# Fitting an antibody to the helices of YjjA

Near the end of YjjA, an uncharacterized *Escherichia coli* protein, a leucine projected from a helix into the aromatic rings of an antibody Fv. YjjA was the target, and that Fv was the starting design. Every structure and outcome here was computed rather than measured, with each effect judged by comparing predicted interfaces.

Target: ASWKDALSSAASELGNQNSTTQEGGWSLASLTNLLSSGNQALSADNMNNAAGILQYCAKQKLASVTDAENIKNQVLEKLGLNSEEQKEDTNYLDGIQGLLKTKDGQQLNLDNIGTTPLAEKVKTKACDLVLKQGLNFIS

Starting design: VH: QVQLVQSGAEVKKPGASVKVSCKAFGYTDDRRFIHWVRQAPGQGLEWVGWILPYLDVTRYAQKFQGRVTMTRDTSISTAYMELSRLRSDDTAVYYCARGSGGYGSGLDSWGQGTMVTVSS VL: DIQMTQSPSSVSASVGDRVTIACQASQYISNYLNWYQQRPGKAPQLLIYAASNLQSGVPSRFSGSGSGTDFTLTINSLQPEDFATYYCQQSRSLKYTFGGGTKLEIK

Predicted complex (target, then binder):
Amino acid sequence: ASWKDALSSAASELGNQNSTTQEGGWSLASLTNLLSSGNQALSADNMNNAAGILQYCAKQKLASVTDAENIKNQVLEKLGLNSEEQKEDTNYLDGIQGLLKTKDGQQLNLDNIGTTPLAEKVKTKACDLVLKQGLNFIS
Amino acid sequence: QVQLVQSGAEVKKPGASVKVSCKAFGYTDDRRFIHWVRQAPGQGLEWVGWILPYLDVTRYAQKFQGRVTMTRDTSISTAYMELSRLRSDDTAVYYCARGSGGYGSGLDSWGQGTMVTVSS
Amino acid sequence: DIQMTQSPSSVSASVGDRVTIACQASQYISNYLNWYQQRPGKAPQLLIYAASNLQSGVPSRFSGSGSGTDFTLTINSLQPEDFATYYCQQSRSLKYTFGGGTKLEIK
Repeated sequence: ASWKDALSSAASELGNQNSTTQEGGWSLASLTNLLSSGNQALSADNMNNAAGILQYCAKQKLASVTDAENIKNQVLEKLGLNSEEQKEDTNYLDGIQGLLKTKDGQQLNLDNIGTTPLAEKVKTKACDLVLKQGLNFIS
Repeated sequence: QVQLVQSGAEVKKPGASVKVSCKAFGYTDDRRFIHWVRQAPGQGLEWVGWILPYLDVTRYAQKFQGRVTMTRDTSISTAYMELSRLRSDDTAVYYCARGSGGYGSGLDSWGQGTMVTVSS
Repeated sequence: DIQMTQSPSSVSASVGDRVTIACQASQYISNYLNWYQQRPGKAPQLLIYAASNLQSGVPSRFSGSGSGTDFTLTINSLQPEDFATYYCQQSRSLKYTFGGGTKLEIK
């Protein structure tokens, strides 16, 4: 899909109209910047957090529930993170609540960027990148 | 409904390579796994591997590792499987099949199959 | 890799009969087990997914059961079109594996 192209078009259109005040969530400019940045801004810096983000993505219906959960389970199995350890692992627990610990050294709470179409595109991109990380990790 | 149409039958000599195509028609979603499954004459089904087209990620059965390459061209909704260093026991019908992406991850659409015959 | 063992390898039955086919996984696969029907000369078709769910368009005389390692496909009141080969397949791993197949023949 051409989600980058769609988002670039939306951002250009809104930039021409001057930014409006947002009610909750992030500005269109901030969201556009996240989408335009390299993949490290939306990729997990560790696989424990990635597994949690996969669970978040499945729960939020931002990825196929079955695919994301299956991949999450296999990531957890490879990490050796059993059900008791999952209840205690900070990186995993943060991920299931949508807190992405990114490879560029930032933290991005996917549940706190809003529900605008652009915010949903950022969430989808993050979920896709983390899904790719999971698939590469277990392959 | 998705329809998978595969390239035609191939006859090859041992040591050669074959590349089979699988083109999707109808509603195409490059977020679905495309699997390759083969069936030697009179035998059962054998999983070869999959590709996830939109991420260009692949995974192969150990038996085929090093001899199989799966690729795609998303602009024409087509997946490919190339098998190299062919030998007579590679003679089989090669199917592409699409993962449901849903509960159970079943293979809910299948191509018609491509017969690959390897004869000396 | 997860090994899938089907039994029997073949079965002879008459129209109207009830047939049961077994599938056993070499390790725990939860309910990630699918069943396929393959008629002679045709591609396989998904019959049952996730152990017990009928694929759209599949007659209710087909049913699946089991979880963990032991699974069963049951066909009630066989019809002429049911004479085919049946395969189980696990999807717990992304490296899929199939059972050896069960050929259902008309008596």

The prefixes H: and L: mark the antibody's heavy and light chains, target residues have no prefix, and numbering is sequential along each chain.

That leucine, Leu135, lay against H:Phe33, H:Trp50 and H:Val57. Along the same helix, Asp128 paired with H:Arg31. The backbone of CDR-H3 met Ser64 and Thr66, while CDR-L3 followed the helix from Asn70 to Glu77.

## CDR-H3 and Thr66

The first mutant combined H:Ile34Thr, H:Tyr103Ser and L:Leu94Ile. H:Ile34 had no consistent contact, the H:Tyr103 backbone hydrogen-bonded to Thr66, and L:Leu94 rested against Ile71 and Gln74. It ranked worse than the start and was dropped. No reliable binding arrangement emerged to explain why.

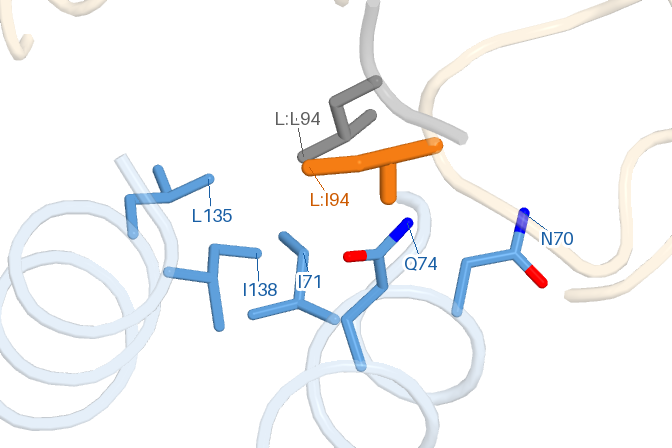
L:Leu94Ile near Ile71, Gln74 and Leu135, with the old side chain gray, the new one orange and target residues blue. These views use one predicted model apiece and draw its polar contacts as dashes; a bond that most other predictions lack is treated as absent in the text.

Next came H:Gly101Ser, H:Tyr103Asp and H:Gly104His. The backbones of H:Gly101 and H:Tyr103 had bonded to Ser64 and Thr66 respectively, and H:Gly104 had grazed Thr66. The modelled interface improved slightly, making this the best design so far. Yet H:Ser101 only brushed Ser64, H:His104 only brushed Thr66, and H:Asp103 held no steady contact, so the contacts left the gain unexplained.

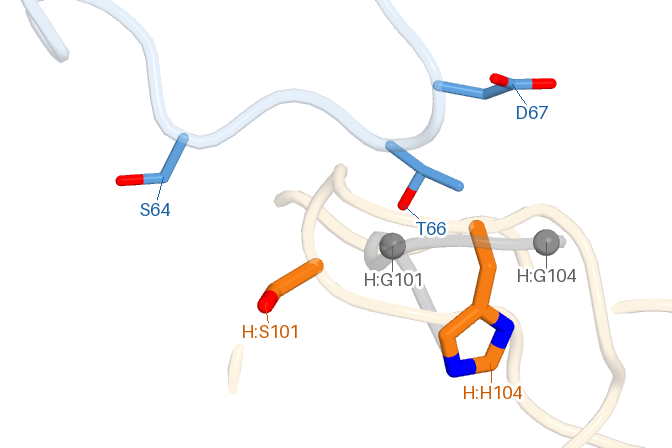
H:Gly101Ser and H:Gly104His beside Ser64, Thr66 and Asp67.

On that design, H:Ser101Pro and H:His104Gly changed those glancing residues, while L:Lys95Pro changed one without a regular partner. The mutant ranked far worse and could not be placed confidently. The prolines may have restricted the shapes their loops could adopt.

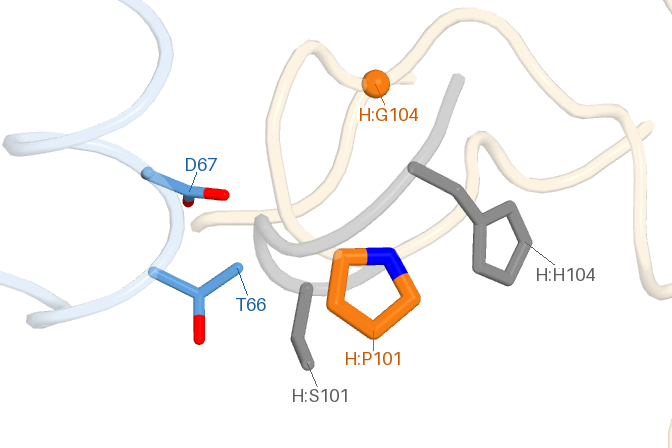
H:Ser101Pro and H:His104Gly near Thr66 and Asp67, with the old binder overlaid on the new pose.

## The heavy chain between Asp128 and Thr66

H:Tyr54Ile replaced a tyrosine that lay against Asp128 and hydrogen-bonded to it. This mutant was expected to be a weaker binder, and its placement was uncertain. A branched, purely hydrophobic side chain was probably a poor neighbour for the carboxylate.

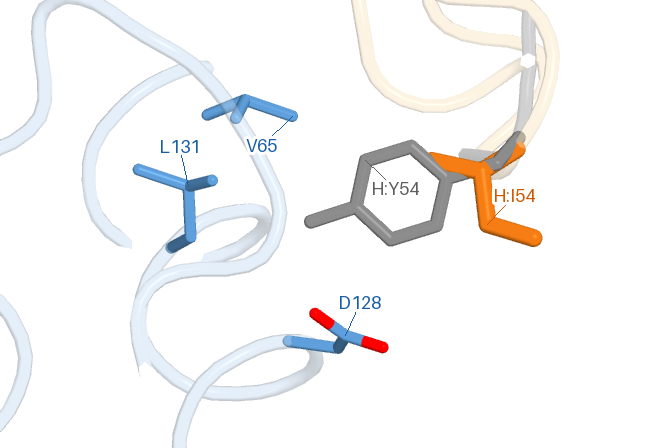
H:Tyr54Ile beside Val65, Asp128 and Leu131.

H:Tyr54Lys changed the same tyrosine, together with L:Tyr32His and L:Arg92His. L:Tyr32 had leaned on Asn70, while L:Arg92 had a salt bridge to Glu77 and a backbone bond to Gln74. The modelled interface deteriorated sharply, leaving no dependable pose. Histidine, shorter than arginine and mostly neutral, may have failed to pair with Glu77.

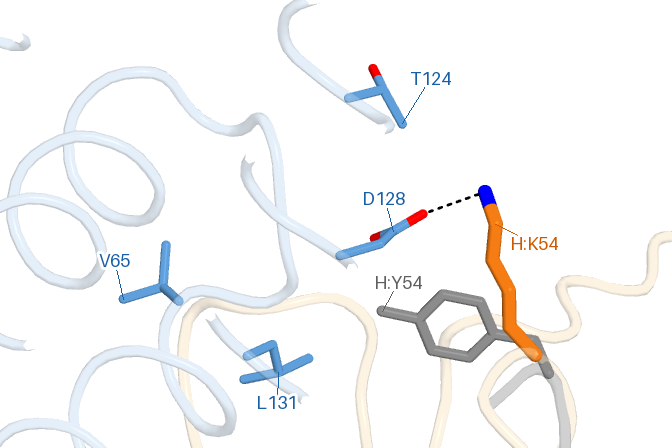
H:Tyr54Lys among Val65, Thr124, Asp128 and Leu131.

Another mutant carried H:Arg31Thr at the Asp128 salt bridge, H:Ser100His at a position without steady contact, and L:Tyr32Lys at the ring against Asn70. It underperformed badly in silico. Its geometry was unresolved, though losing the charge opposite Asp128 plausibly contributed.

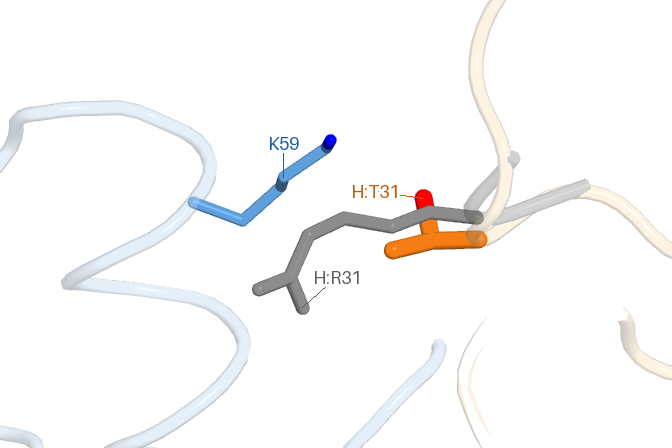
H:Arg31Thr and Lys59, with the old binder overlaid on the new pose.

H:Phe33Asn exchanged a ring, by now resting on Thr66, for a small amide. It ranked better and became the best design so far. H:Asn33 still lay against Thr66 and added a backbone hydrogen bond to it. H:Arg31 gained a backbone-to-backbone bond with Thr66, and H:Arg59 settled against Leu135, trading its packing on Ser139 for a hydrogen bond. In this pose, the smaller side chain may have let CDR-H1 approach more closely.

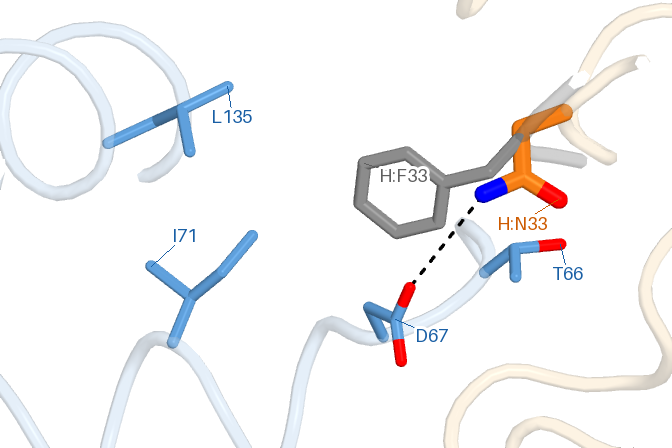
H:Phe33Asn among Thr66, Asp67, Ile71 and Leu135.

In this new design the H:Ser100 backbone bonded to Thr66, and H:Ser100Gly removed its side chain. The ranking hardly moved, so serine stayed. Glycine kept the bond, suggesting that the side chain mattered little. Elsewhere, gains such as H:Tyr54 against Val65 accompanied losses such as H:Val57 against Leu135.

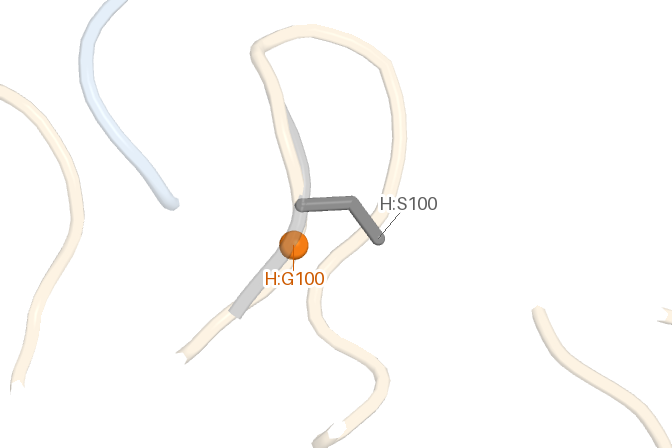
H:Ser100Gly, with no target residue near enough to draw.

H:Tyr54Asn, H:Leu55Gln and H:Arg59Thr reworked CDR-H2. The tyrosine and leucine had touched Asp128, the leucine's backbone had bonded to Lys132, and the arginine had met Leu135 and Ser139. The mutant underperformed in silico. In a shifted pose, H:Gln55 added hydrogen bonds to Ser64 and the Asp128 backbone, but H:Asn54 and H:Thr59 had no steady partners and H:Asn33 lost Thr66. The losses apparently outweighed the new bonds.

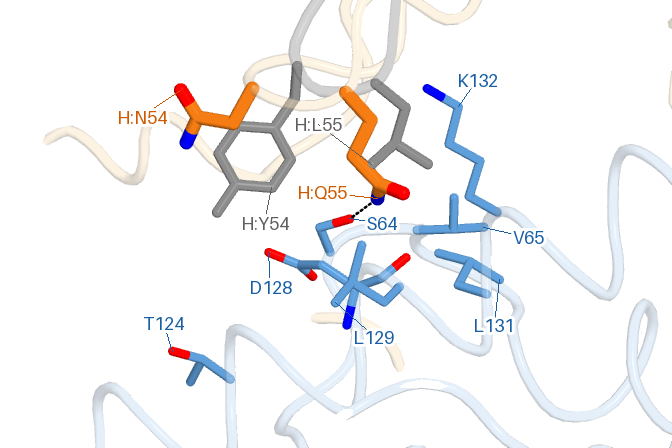
H:Leu55Gln and H:Tyr54Asn near Ser64, Asp128 and Lys132.

Then came H:Asn33Ile, H:Arg59Leu and H:Gly99Tyr. The asparagine had held Thr66, the arginine had met Leu135 and Ser139, and the glycine had skimmed Thr66. A much weaker binder was predicted, with no trustworthy pose. Added bulk near Thr66 was one possible cause.

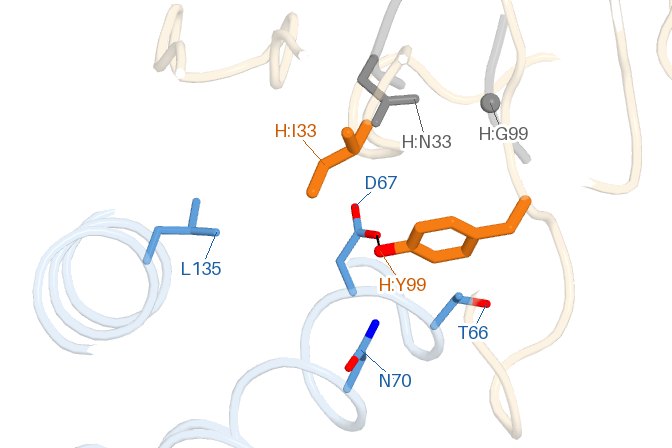
H:Asn33Ile and H:Gly99Tyr near Thr66, Asp67, Asn70 and Leu135.

## The light chain at Asn70

L:Ser91Leu enlarged a residue whose backbone bonded to Asn70. It ranked far worse, and the antibody had no well-defined position. Although the bond needed no side chain, leucine may have crowded the loop that presented it.

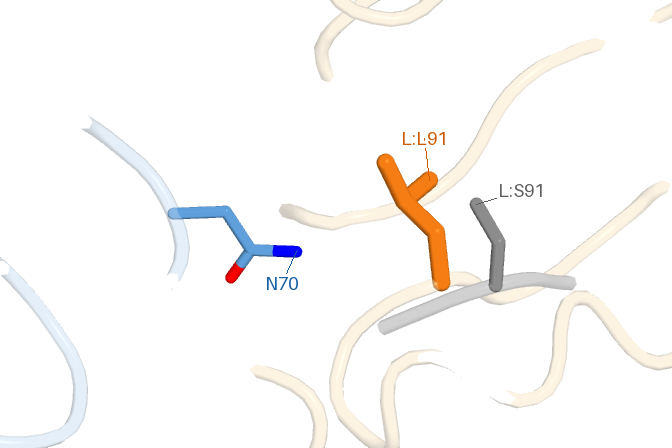
L:Ser91Leu beside Asn70.

H:Arg59Thr, L:Tyr32His and L:Arg92Asn spanned both chains. H:Arg59 had contacted Leu135 and Ser139, L:Tyr32 had met Asn70 and Asn73, and L:Arg92 had engaged Asn70, Gln74 and Glu77. The modelled interface deteriorated severely. No new contacts could be trusted, but shortening both arginines may have loosened opposite edges of the site.

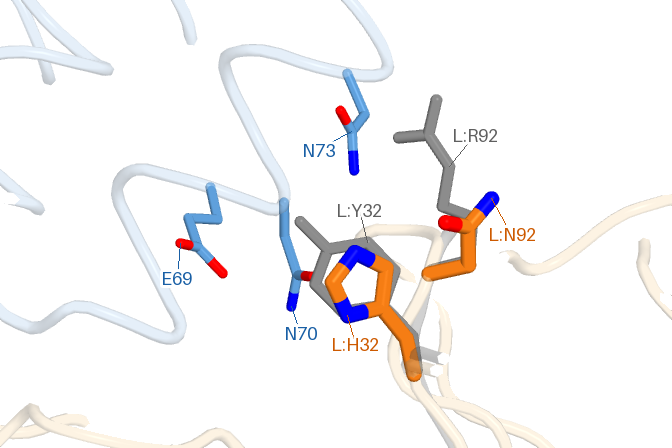
L:Arg92Asn and L:Tyr32His near Glu69, Asn70 and Asn73, with the old binder overlaid on the new pose.

L:Tyr32Asn changed only the tyrosine that rested on Asn70 and hydrogen-bonded to Asn73. The result was expected to be a weaker binder. Asparagine scarcely reached Asn70 and lost Asn73, although L:Leu94 gained hydrophobic contacts. The ring's reach and broad face probably mattered here.

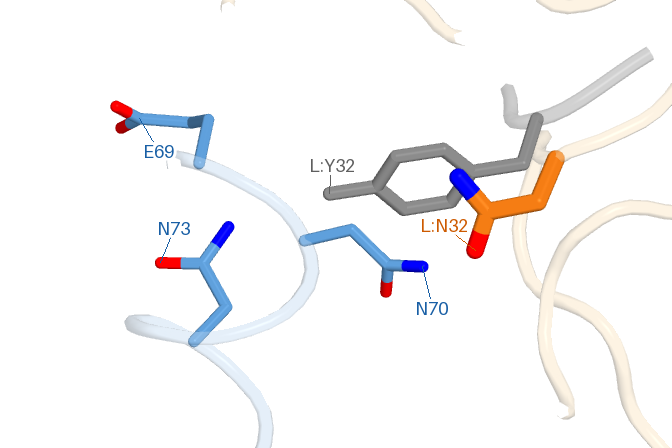
L:Tyr32Asn beside Glu69, Asn70 and Asn73.

## CDR-H1 and CDR-H2

H:Arg32His, H:Leu55Arg and L:Tyr32His arrived together. H:Arg32 had grazed Thr66, H:Leu55 had met Asp128 and Lys132, and L:Tyr32 had engaged Asn70 and Asn73. In silico, the mutant underperformed by a wide margin. Without a credible pose, the cause remained open.

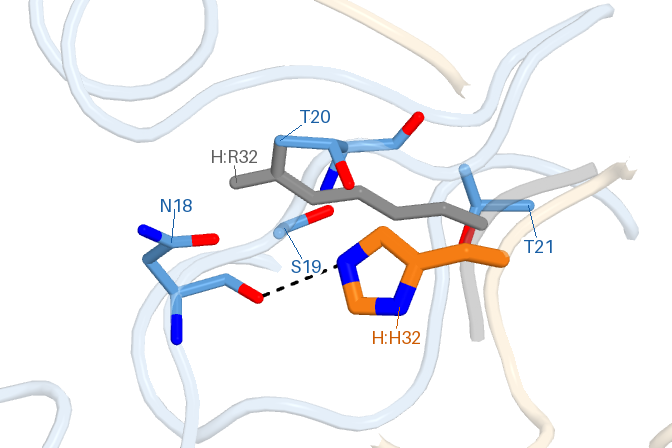
H:Arg32His near Asn18 through Thr21, with the old binder overlaid on the new pose.

H:Arg31Ser, H:Arg32His and H:Leu52Phe followed. H:Arg31 had linked Ser64, Val65 and Thr66 with Asp128, H:Arg32 had brushed Thr66, and H:Leu52 had rested on Val65. This combination ranked far worse and gave no reliable placement. Serine presumably could not span arginine's distance, though the other mutations may have contributed.

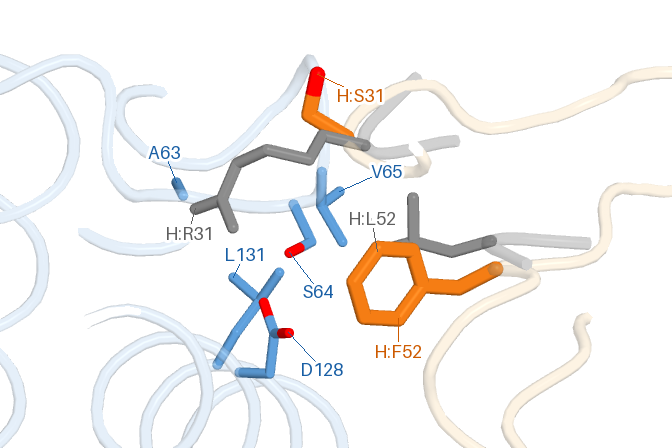
H:Arg31Ser and H:Leu52Phe near Ser64, Val65 and Asp128, with the old binder overlaid on the new pose.

## CDR-L3 and the surface around Leu135

The next mutant combined H:Asn33Phe, H:Tyr54Ser and L:Leu94Phe, at residues touching Thr66, Asp128 and Asp67 respectively. The modelled interface improved greatly, and this became the best design so far. The pose shifted, with L:Phe94 nestled against Asp67, Asn70, Ile71, Leu135 and Ile138. The restored H:Phe33 lay on Leu135, H:Ser54 only grazed Asp128, and H:Arg31 reached Leu62 and Thr124. The light-chain ring plausibly bridged the hydrophobic faces of both helices, but no single mutation could be credited.

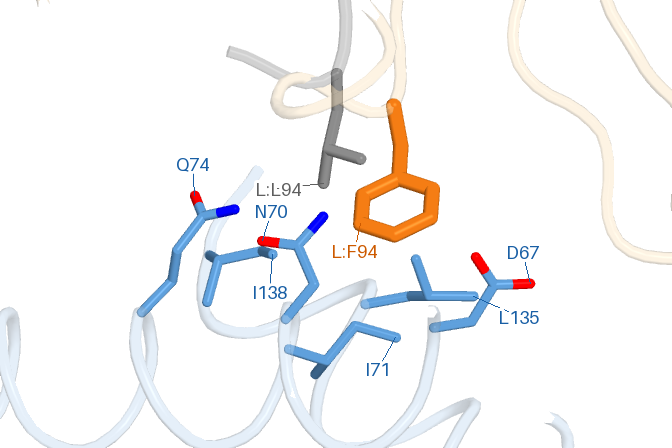
L:Leu94Phe among Asp67, Asn70, Ile71, Leu135 and Ile138.

From there, L:Ser91Tyr replaced a serine that now only skimmed Asn70. A far weaker binder was predicted. Tyrosine merely brushed Asn70 and Gln74, and despite some gains elsewhere, H:Gly102 lost its bonds to Ser64 and Val65. As with leucine, bulk here may have disturbed how the antibody sat.

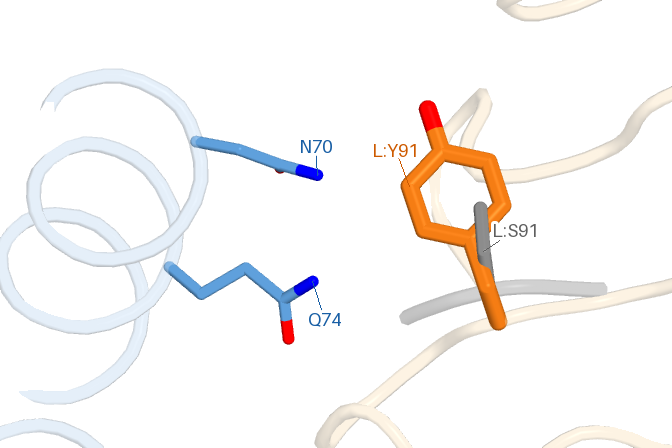
L:Ser91Tyr near Asn70 and Gln74, with the old binder overlaid on the new pose.

H:His104Gly, H:Ser105Gly and L:Phe94Leu changed a residue whose backbone bonded to Thr66, another that grazed it, and the ring between the helices. The mutant ranked worse. In a shifted pose, the H:Gly104 backbone bonded to Asp67, H:Gly105 had no steady partner, L:Leu94 kept only Ile138, and H:Phe33 lost Leu135. This fitted a role for the ring, though a more flexible CDR-H3 could also have been responsible.

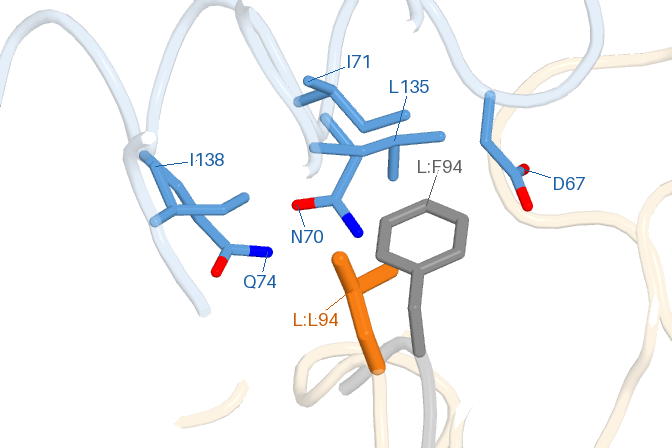
L:Phe94Leu near Ile71, Leu135 and Ile138.

## The whole interface

The overall best design came from the H:Asn33Phe, H:Tyr54Ser and L:Leu94Phe mutant. It ranked far better than the start, with a confidently predicted interface. Its net changes were H:Tyr54Ser, H:Gly101Ser, H:Tyr103Asp, H:Gly104His and L:Leu94Phe.

Final design: VH: QVQLVQSGAEVKKPGASVKVSCKAFGYTDDRRFIHWVRQAPGQGLEWVGWILPSLDVTRYAQKFQGRVTMTRDTSISTAYMELSRLRSDDTAVYYCARGSSGDHSGLDSWGQGTMVTVSS VL: DIQMTQSPSSVSASVGDRVTIACQASQYISNYLNWYQQRPGKAPQLLIYAASNLQSGVPSRFSGSGSGTDFTLTINSLQPEDFATYYCQQSRSFKYTFGGGTKLEIK

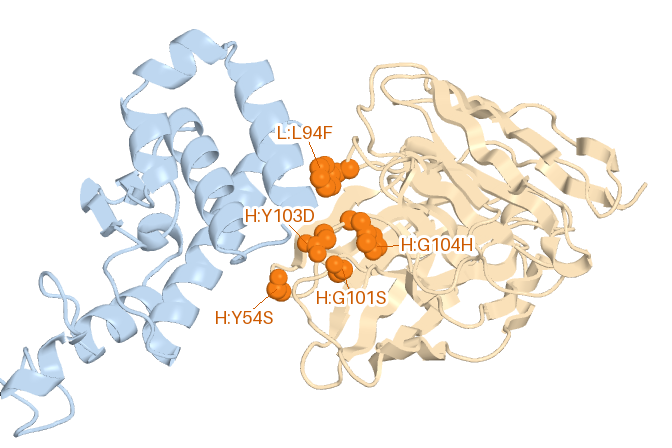
The final complex, with the target pale blue, the binder pale orange and side chains that differ from the start as orange spheres.

The predictions favored an aromatic centre, with H:Phe33, H:Trp50 and L:Phe94 around Leu135 and the light-chain ring extending to Ile71 and Ile138. Arginines flanked it, H:Arg31 pairing with Asp128, L:Arg92 pairing with Glu77, and H:Arg59 bonding to the Leu135 backbone. Every mutant that replaced one of them ranked worse, although each carried other mutations too. Ser64 through Thr66 were held largely by the CDR-H3 backbone, especially at H:Gly102.

Positions H:33 and H:54 seemed to depend on context: asparagine helped at H:33 in an earlier pose, and serine at H:54 was seen only in combination. Beside Asn70, the predictions favored a tyrosine ring at L:32 and a small serine at L:91. They disfavored bulk at L:91, a short amide at L:32, isoleucine at H:54 and, less certainly, prolines at H:101 and L:95.